Mutations in a minibinder against a VOC family protein

The target was a VOC family protein from Betaproteobacteria bacterium.

Target sequence: MTTSSSGLKASLRHIAISVPDIEAAAKFYETTFGMKRVNFAATPFGDGLSLSDGVVNLTLLHFHTDDAAGDERGKDFNGIHHIGFIVDDLEGMSAQIERNGGRFHRELKGGGGVDFERKFRDPNGVVFDISHKGWVGAKP

Starting binder sequence: MKVRVLKDEDYVTILAIDEETGEVIATFVYPKDLLDKDDIKNMLFSQISDLNLGDFEIDYEDFEEQLDDVL

Backbone model:
Amino acid sequence: MTTSSSGLKASLRHIAISVPDIEAAAKFYETTFGMKRVNFAATPFGDGLSLSDGVVNLTLLHFHTDDAAGDERGKDFNGIHHIGFIVDDLEGMSAQIERNGGRFHRELKGGGGVDFERKFRDPNGVVFDISHKGWVGAKP
Amino acid sequence: MKVRVLKDEDYVTILAIDEETGEVIATFVYPKDLLDKDDIKNMLFSQISDLNLGDFEIDYEDFEEQLDDVL
Repeated sequence: MTTSSSGLKASLRHIAISVPDIEAAAKFYETTFGMKRVNFAATPFGDGLSLSDGVVNLTLLHFHTDDAAGDERGKDFNGIHHIGFIVDDLEGMSAQIERNGGRFHRELKGGGGVDFERKFRDPNGVVFDISHKGWVGAKP
Repeated sequence: MKVRVLKDEDYVTILAIDEETGEVIATFVYPKDLLDKDDIKNMLFSQISDLNLGDFEIDYEDFEEQLDDVL
């Protein structure tokens, strides 16, 4: 049985998918659904390109190593990798997640007290984010 | 790790540089017209998380100063 916490708000605003070819995938979503590119990253462990339609941030990931991709499926998996919720209360929502059977996965370490995104696993092991700041292009 | 923030007409680019070799090991590109300093910081950390870069340590005071110079 879960405890209700009226006043905590969350909205699904982020979807990350693993793809074999980021440019080809980006062109598909751009031409089919009119999504716009909002950022790009290239690293030794993987590449990421984010698209948005003004409501949702859709991030395309291509991992170069199994370790970077995560434990479940490795770098050759293509499909939904994780999802993310914008939340109004990072600490309160973290506590509610854990009360409801979620498990803390990790947090970003940053300078200056930046503590705006945390990763959890739901009771089935699915990775998701919560973020106080949200994602570029996504609705607040 | 050392970062260098670059600006051109449309983008802010952040380069992560290996201090021992001087090689650029990661590149992050953000459109500057739609983003302020806080947006860029948030996106960088989210990308570090999404790409599982591990302990990504930089001098954040220097990083913020560089962002202020280009934005």

All structures and binding outcomes here were predicted by computation, and none was measured in an assay.

(1) P31V, in the binder's third strand, strengthened the modelled interaction relative to the starting design. Proline had rested against target V38; valine kept that contact and added a backbone hydrogen bond to it. Proline has no amide hydrogen to donate, so the gain plausibly came from extended strand pairing, although binder D50 lost its salt bridge to target K119. This variant became the reference.

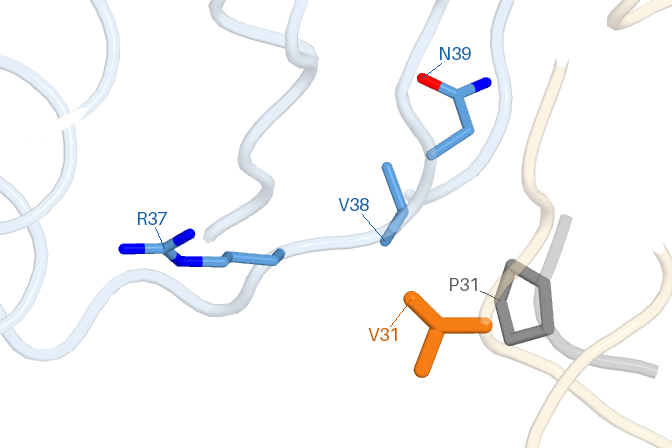
P31V beside target R37, V38 and N39, with the old side chain in gray, the new one in orange and target residues in blue. The close-ups each come from a single predicted structure, whose polar contacts are dashed; only those that persist from model to model count as bonds in the text.

(2) N42Q, in the binder's first helix, left the modelled interaction about the same. The longer amide traded contact with target F116 for V136 and hydrogen-bonded to the backbone of target K133 and G134. Gains and losses may have cancelled, and the reference stood.

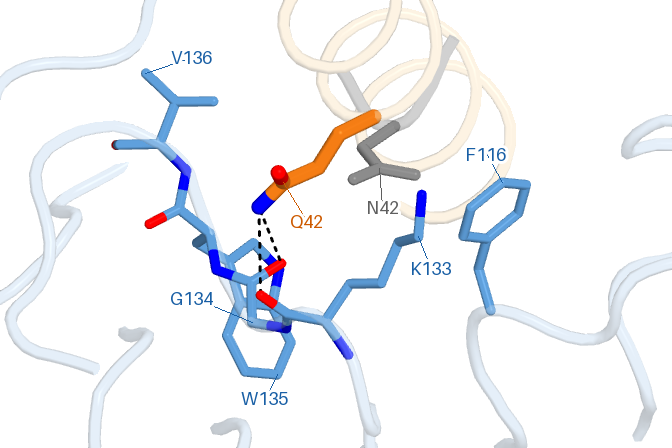
N42Q with target F116 and K133 through V136.

(3) With D50Y, also in the first helix, the modelled interaction became much weaker. Aspartate had hydrogen-bonded to target H82, despite lying near the like charges of target E117 and D129. Tyrosine still touched target L61 and H82 but lost that bond, and binder S49 lost its bond to target K119. A bulky ring apparently suited this polar site poorly, and D50 stayed.

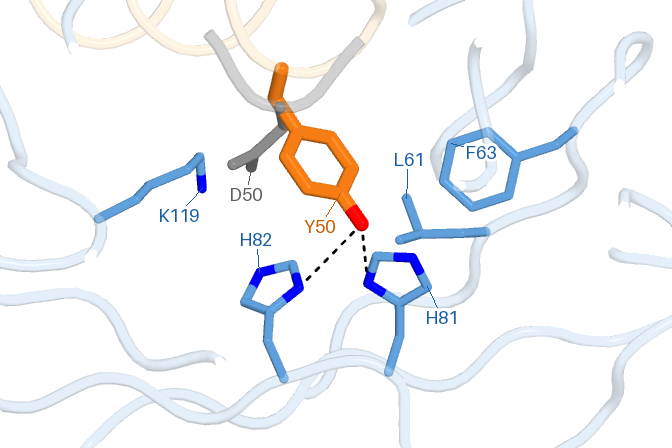
D50Y near target L61, F63, H82 and K119, with the old binder laid onto the new pose.

(4) I25V made no real difference to the modelled interaction and was not kept. Both side chains, on the binder's third strand, only grazed target A42, T43 and P44, so the missing methyl group probably had little to contribute.

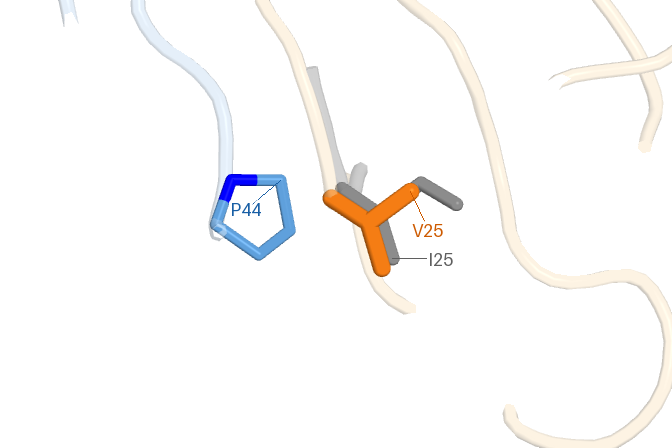
I25V next to target P44.

(5) F28M weakened the modelled interaction sharply. From the third strand, the phenylalanine ring had covered target A41 and T43, whereas methionine reached only A41. Binder L51 also lost contact with target L61. A flexible chain seemed a poor substitute for the broad, rigid ring, which was retained.

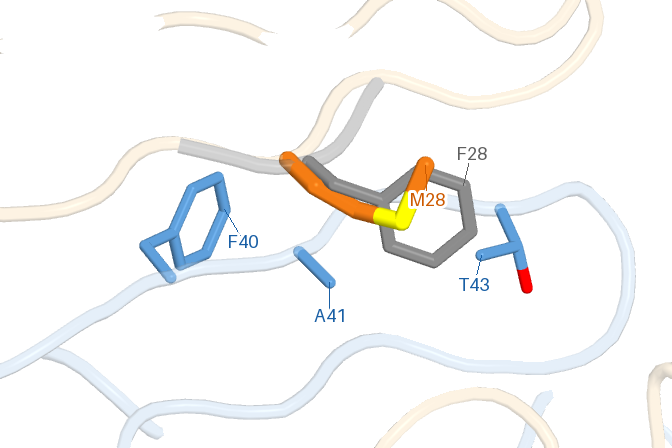
F28M with target F40, A41 and T43.

(6) The modelled interaction was weaker with M43F, in the first helix. Methionine had touched target V136, and phenylalanine spread onto G134 and W135 as well. However, binder Q47 lost contact with target A41, and binder N52 lost its bond to the backbone of target A68. The ring may have gained its own contacts by unsettling the helix. It was dropped.

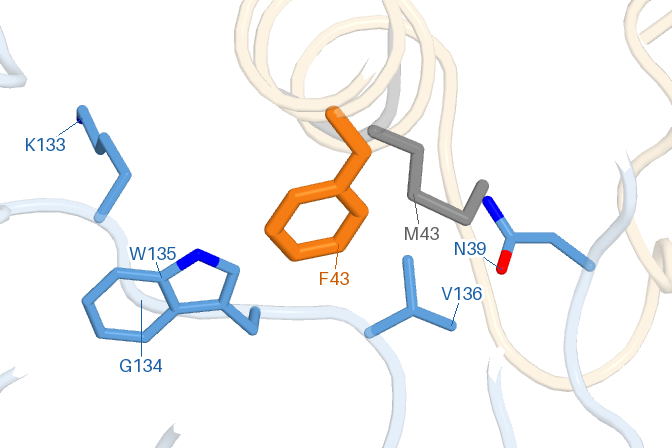
M43F with target N39 and K133 through V136.

(7) G54E, in the loop after the first helix, left the modelled interaction essentially unchanged. Glycine had hardly reached target R106 and K109, while glutamate formed a salt bridge with R106. Such pairs often gain little when water competes for both charges, which may have applied here. The reference kept its glycine.

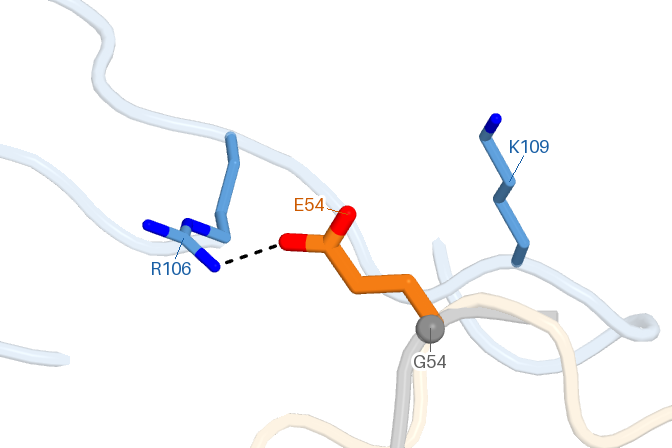
G54E near target R106 and K109.

(8) D50K made the modelled interaction far weaker. The binder adopted a different pose, in which lysine had left target L61 and H82 and only brushed target E23 and R37. A positive charge might have seemed a good match for target E117 and D129, but the long side chain evidently could not take over aspartate's role. It was discarded.

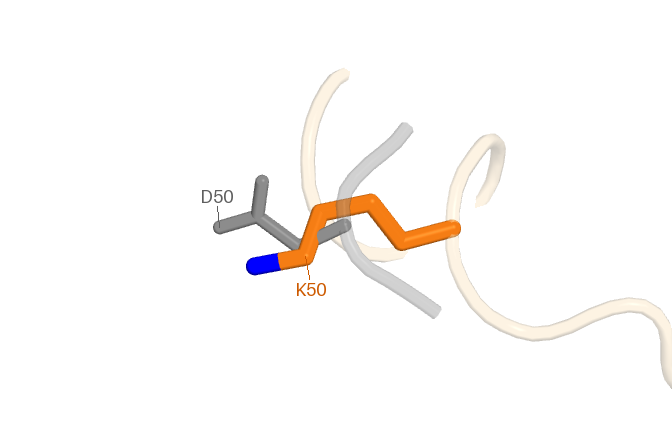
D50K, with the old binder laid onto the new pose.

(9) D50L also weakened the modelled interaction greatly and was set aside. Leucine is close to aspartate in size, but its side chain cannot hydrogen-bond. It lost target L61 and H82 and sat loosely near target R106 and L108, while binder S49 lost its bond to target E117. This suggested that the site needed aspartate's polar chemistry as well as its compact shape.

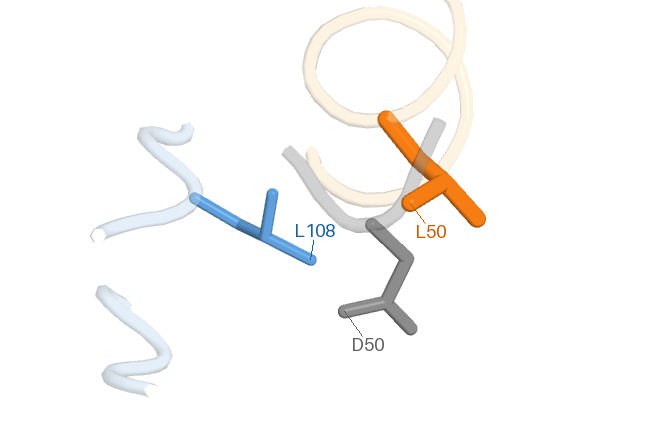
D50L beside target L108, with the old binder laid onto the new pose.

(10) F56H, in a binder loop, gave a much weaker modelled interaction. Phenylalanine had only skimmed target K109 and G110, and histidine made no lasting contact, so direct contacts did not explain a loss this large. Binder F28, F45 and L51 all lost hydrophobic contacts, hinting that the ring supported the binder's own structure. F56 was kept.

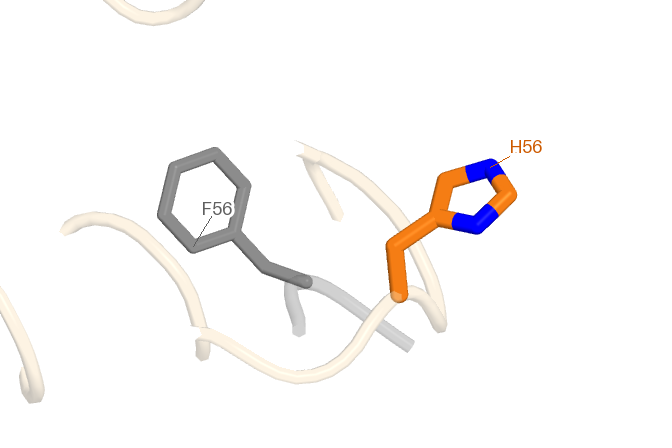
F56H, with the old binder laid onto the new pose.

(11) The modelled interaction grew stronger with S46H, in the first helix. Serine had hydrogen-bonded to target W135. Histidine lay against target W135 and E117 and hydrogen-bonded to E117 and the backbone of target G134. A ring able to fill space and make polar bonds probably suited this mixed aromatic and acidic patch. This variant became the reference.

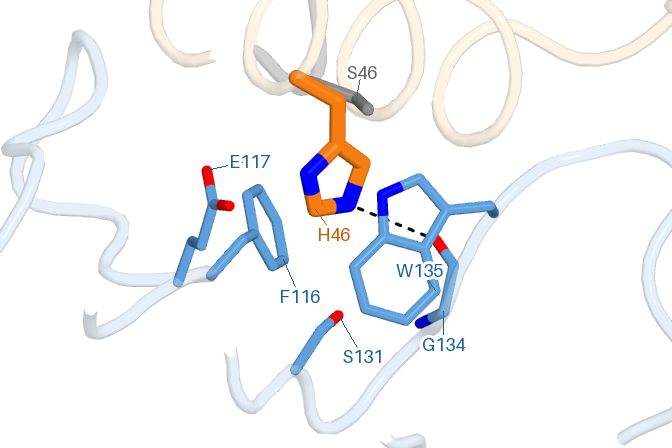
S46H among target F116, E117, S131, G134 and W135.

(12) V29I neither strengthened nor weakened the modelled interaction appreciably. Isoleucine preserved the third strand's backbone hydrogen bond with target F40 and added side-chain contact with it. The backbone pairing, available to either residue, was probably what mattered, and valine remained.

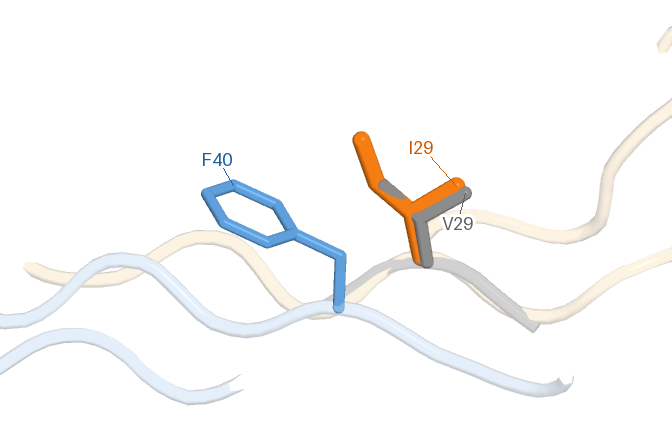
V29I against target F40.

(13) L35H, in the loop before the first helix, strengthened the modelled interaction. Leucine had made no consistent contact in the reference, and histidine touched target V38 and V136 only lightly, too little to explain the gain. The effect may have been indirect, since binder V29 settled against target F40 and binder Q47 against target A41. H35 was carried into the new reference.

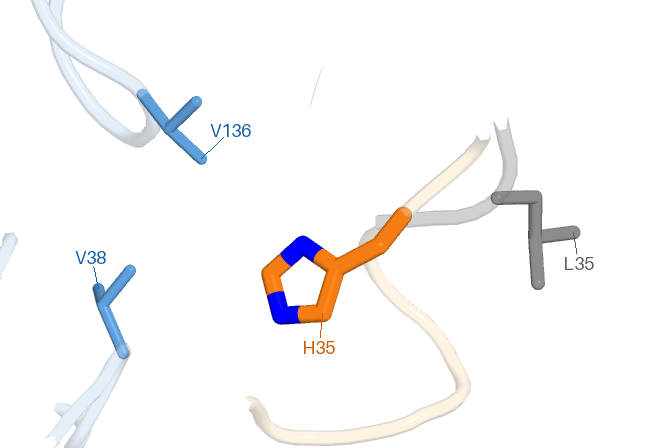
L35H near target V38 and V136.

(14) Together, F28Y, M43I, F45S and D50L made the modelled interaction far weaker. The pose shifted. Binder Y28 kept target A41 but lost T43, and binder I43 kept target V136 but lost N39. In the first helix, serine gave up the ring contacts of binder F45 with target L108, G110, G111 and F116, while binder L50 lacked the bond to target H82. D50L had been very damaging alone and may have sufficed here, so the others could not be judged separately. None was kept.

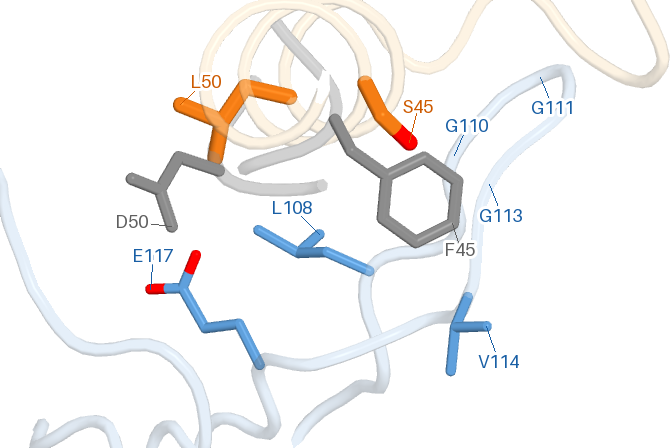
D50L and F45S near target L108, G110, G111, V114 and E117, with the old binder laid onto the new pose.

(15) Combining T27K, V31P, M43E and N52S produced a stronger modelled interaction. Binder K27 kept the third strand's backbone bond to target A42. Binder E43 still touched target V136 and added hydrogen bonds to its backbone and to target N39. In the loop, binder S52 exchanged bonds to target R106 and the D67 backbone for one to the A68 backbone. Restoring proline removed the bond to target V38 gained in variant 1, showing it was dispensable in this setting. The new polar contacts may have helped, but no single mutation could be credited. All four entered the reference.

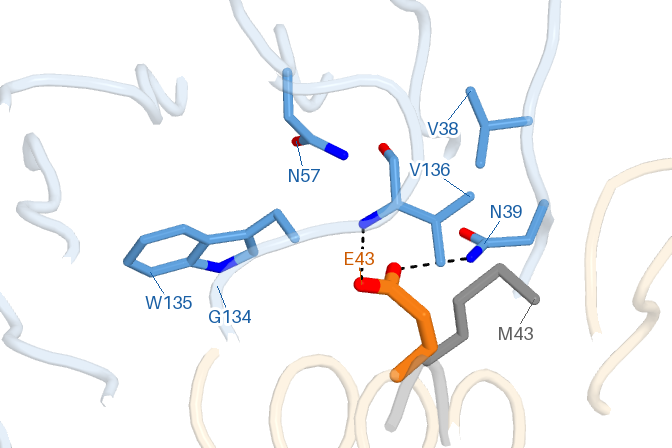
M43E with target V38, N39, N57 and G134 through V136.

(16) With N42D, the modelled interaction stayed about level. Aspartate remained against target K133 but lost target F116 and the bond to the backbone of target G134. Binder H46 picked up contact with F116 and a bond to the K133 backbone, perhaps compensating. The reference was unchanged.

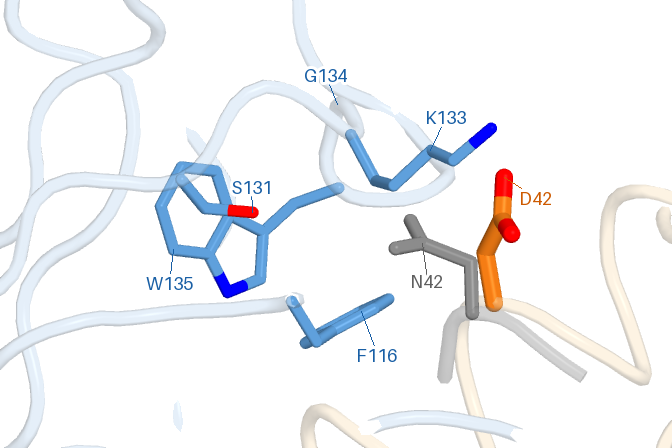
N42D with target F116, S131, K133, G134 and W135.

The best design overall was variant 15, which differed from the start by T27K, L35H, M43E, S46H and N52S. Its modelled interaction was far stronger than the starting design's, and its interface was predicted with confidence.

Final binder sequence: MKVRVLKDEDYVTILAIDEETGEVIAKFVYPKDLHDKDDIKNELFHQISDLSLGDFEIDYEDFEEQLDDVL

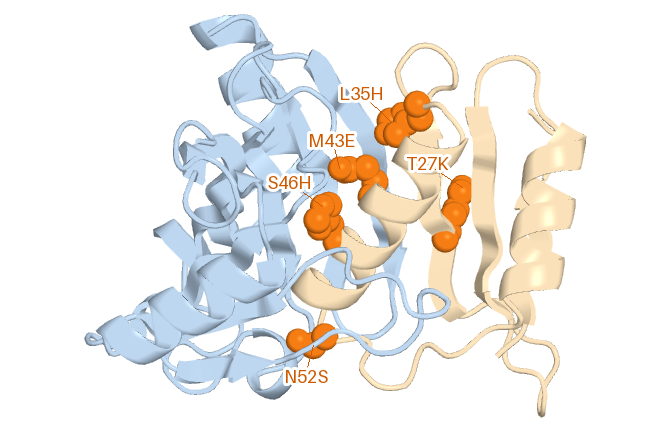
The final complex, with the target in pale blue, the binder in pale orange and side chains that differ from the start as orange spheres.

The predictions favored a binder that paired a strand with target F40 and A42, through the backbone of binder positions 29 and 27, and laid a helix alongside. They favored phenylalanine at binder position 28, over target A41 and T43, and at position 56, possibly for internal support. Binder F45 covered target L108 and F116, though it was never tested alone.

On the helix, the clearest predicted preference was for aspartate at binder position 50, bonded to target H82 and, in the final design, paired with target K119. Histidine was favored at binder position 46, against target E117 and W135, and at position 35, where it ended up bonded to target N39. Binder E43 and S52 were supported only as part of a combination, and valine at 31 helped early but was not essential.

The predictions argued against aromatic, aliphatic or positive replacements for binder D50, and against methionine at 28, phenylalanine at 43 and histidine at 56. Conservative mutations at binder positions 25, 29 and 42, or an added salt bridge from 54, offered little predicted gain.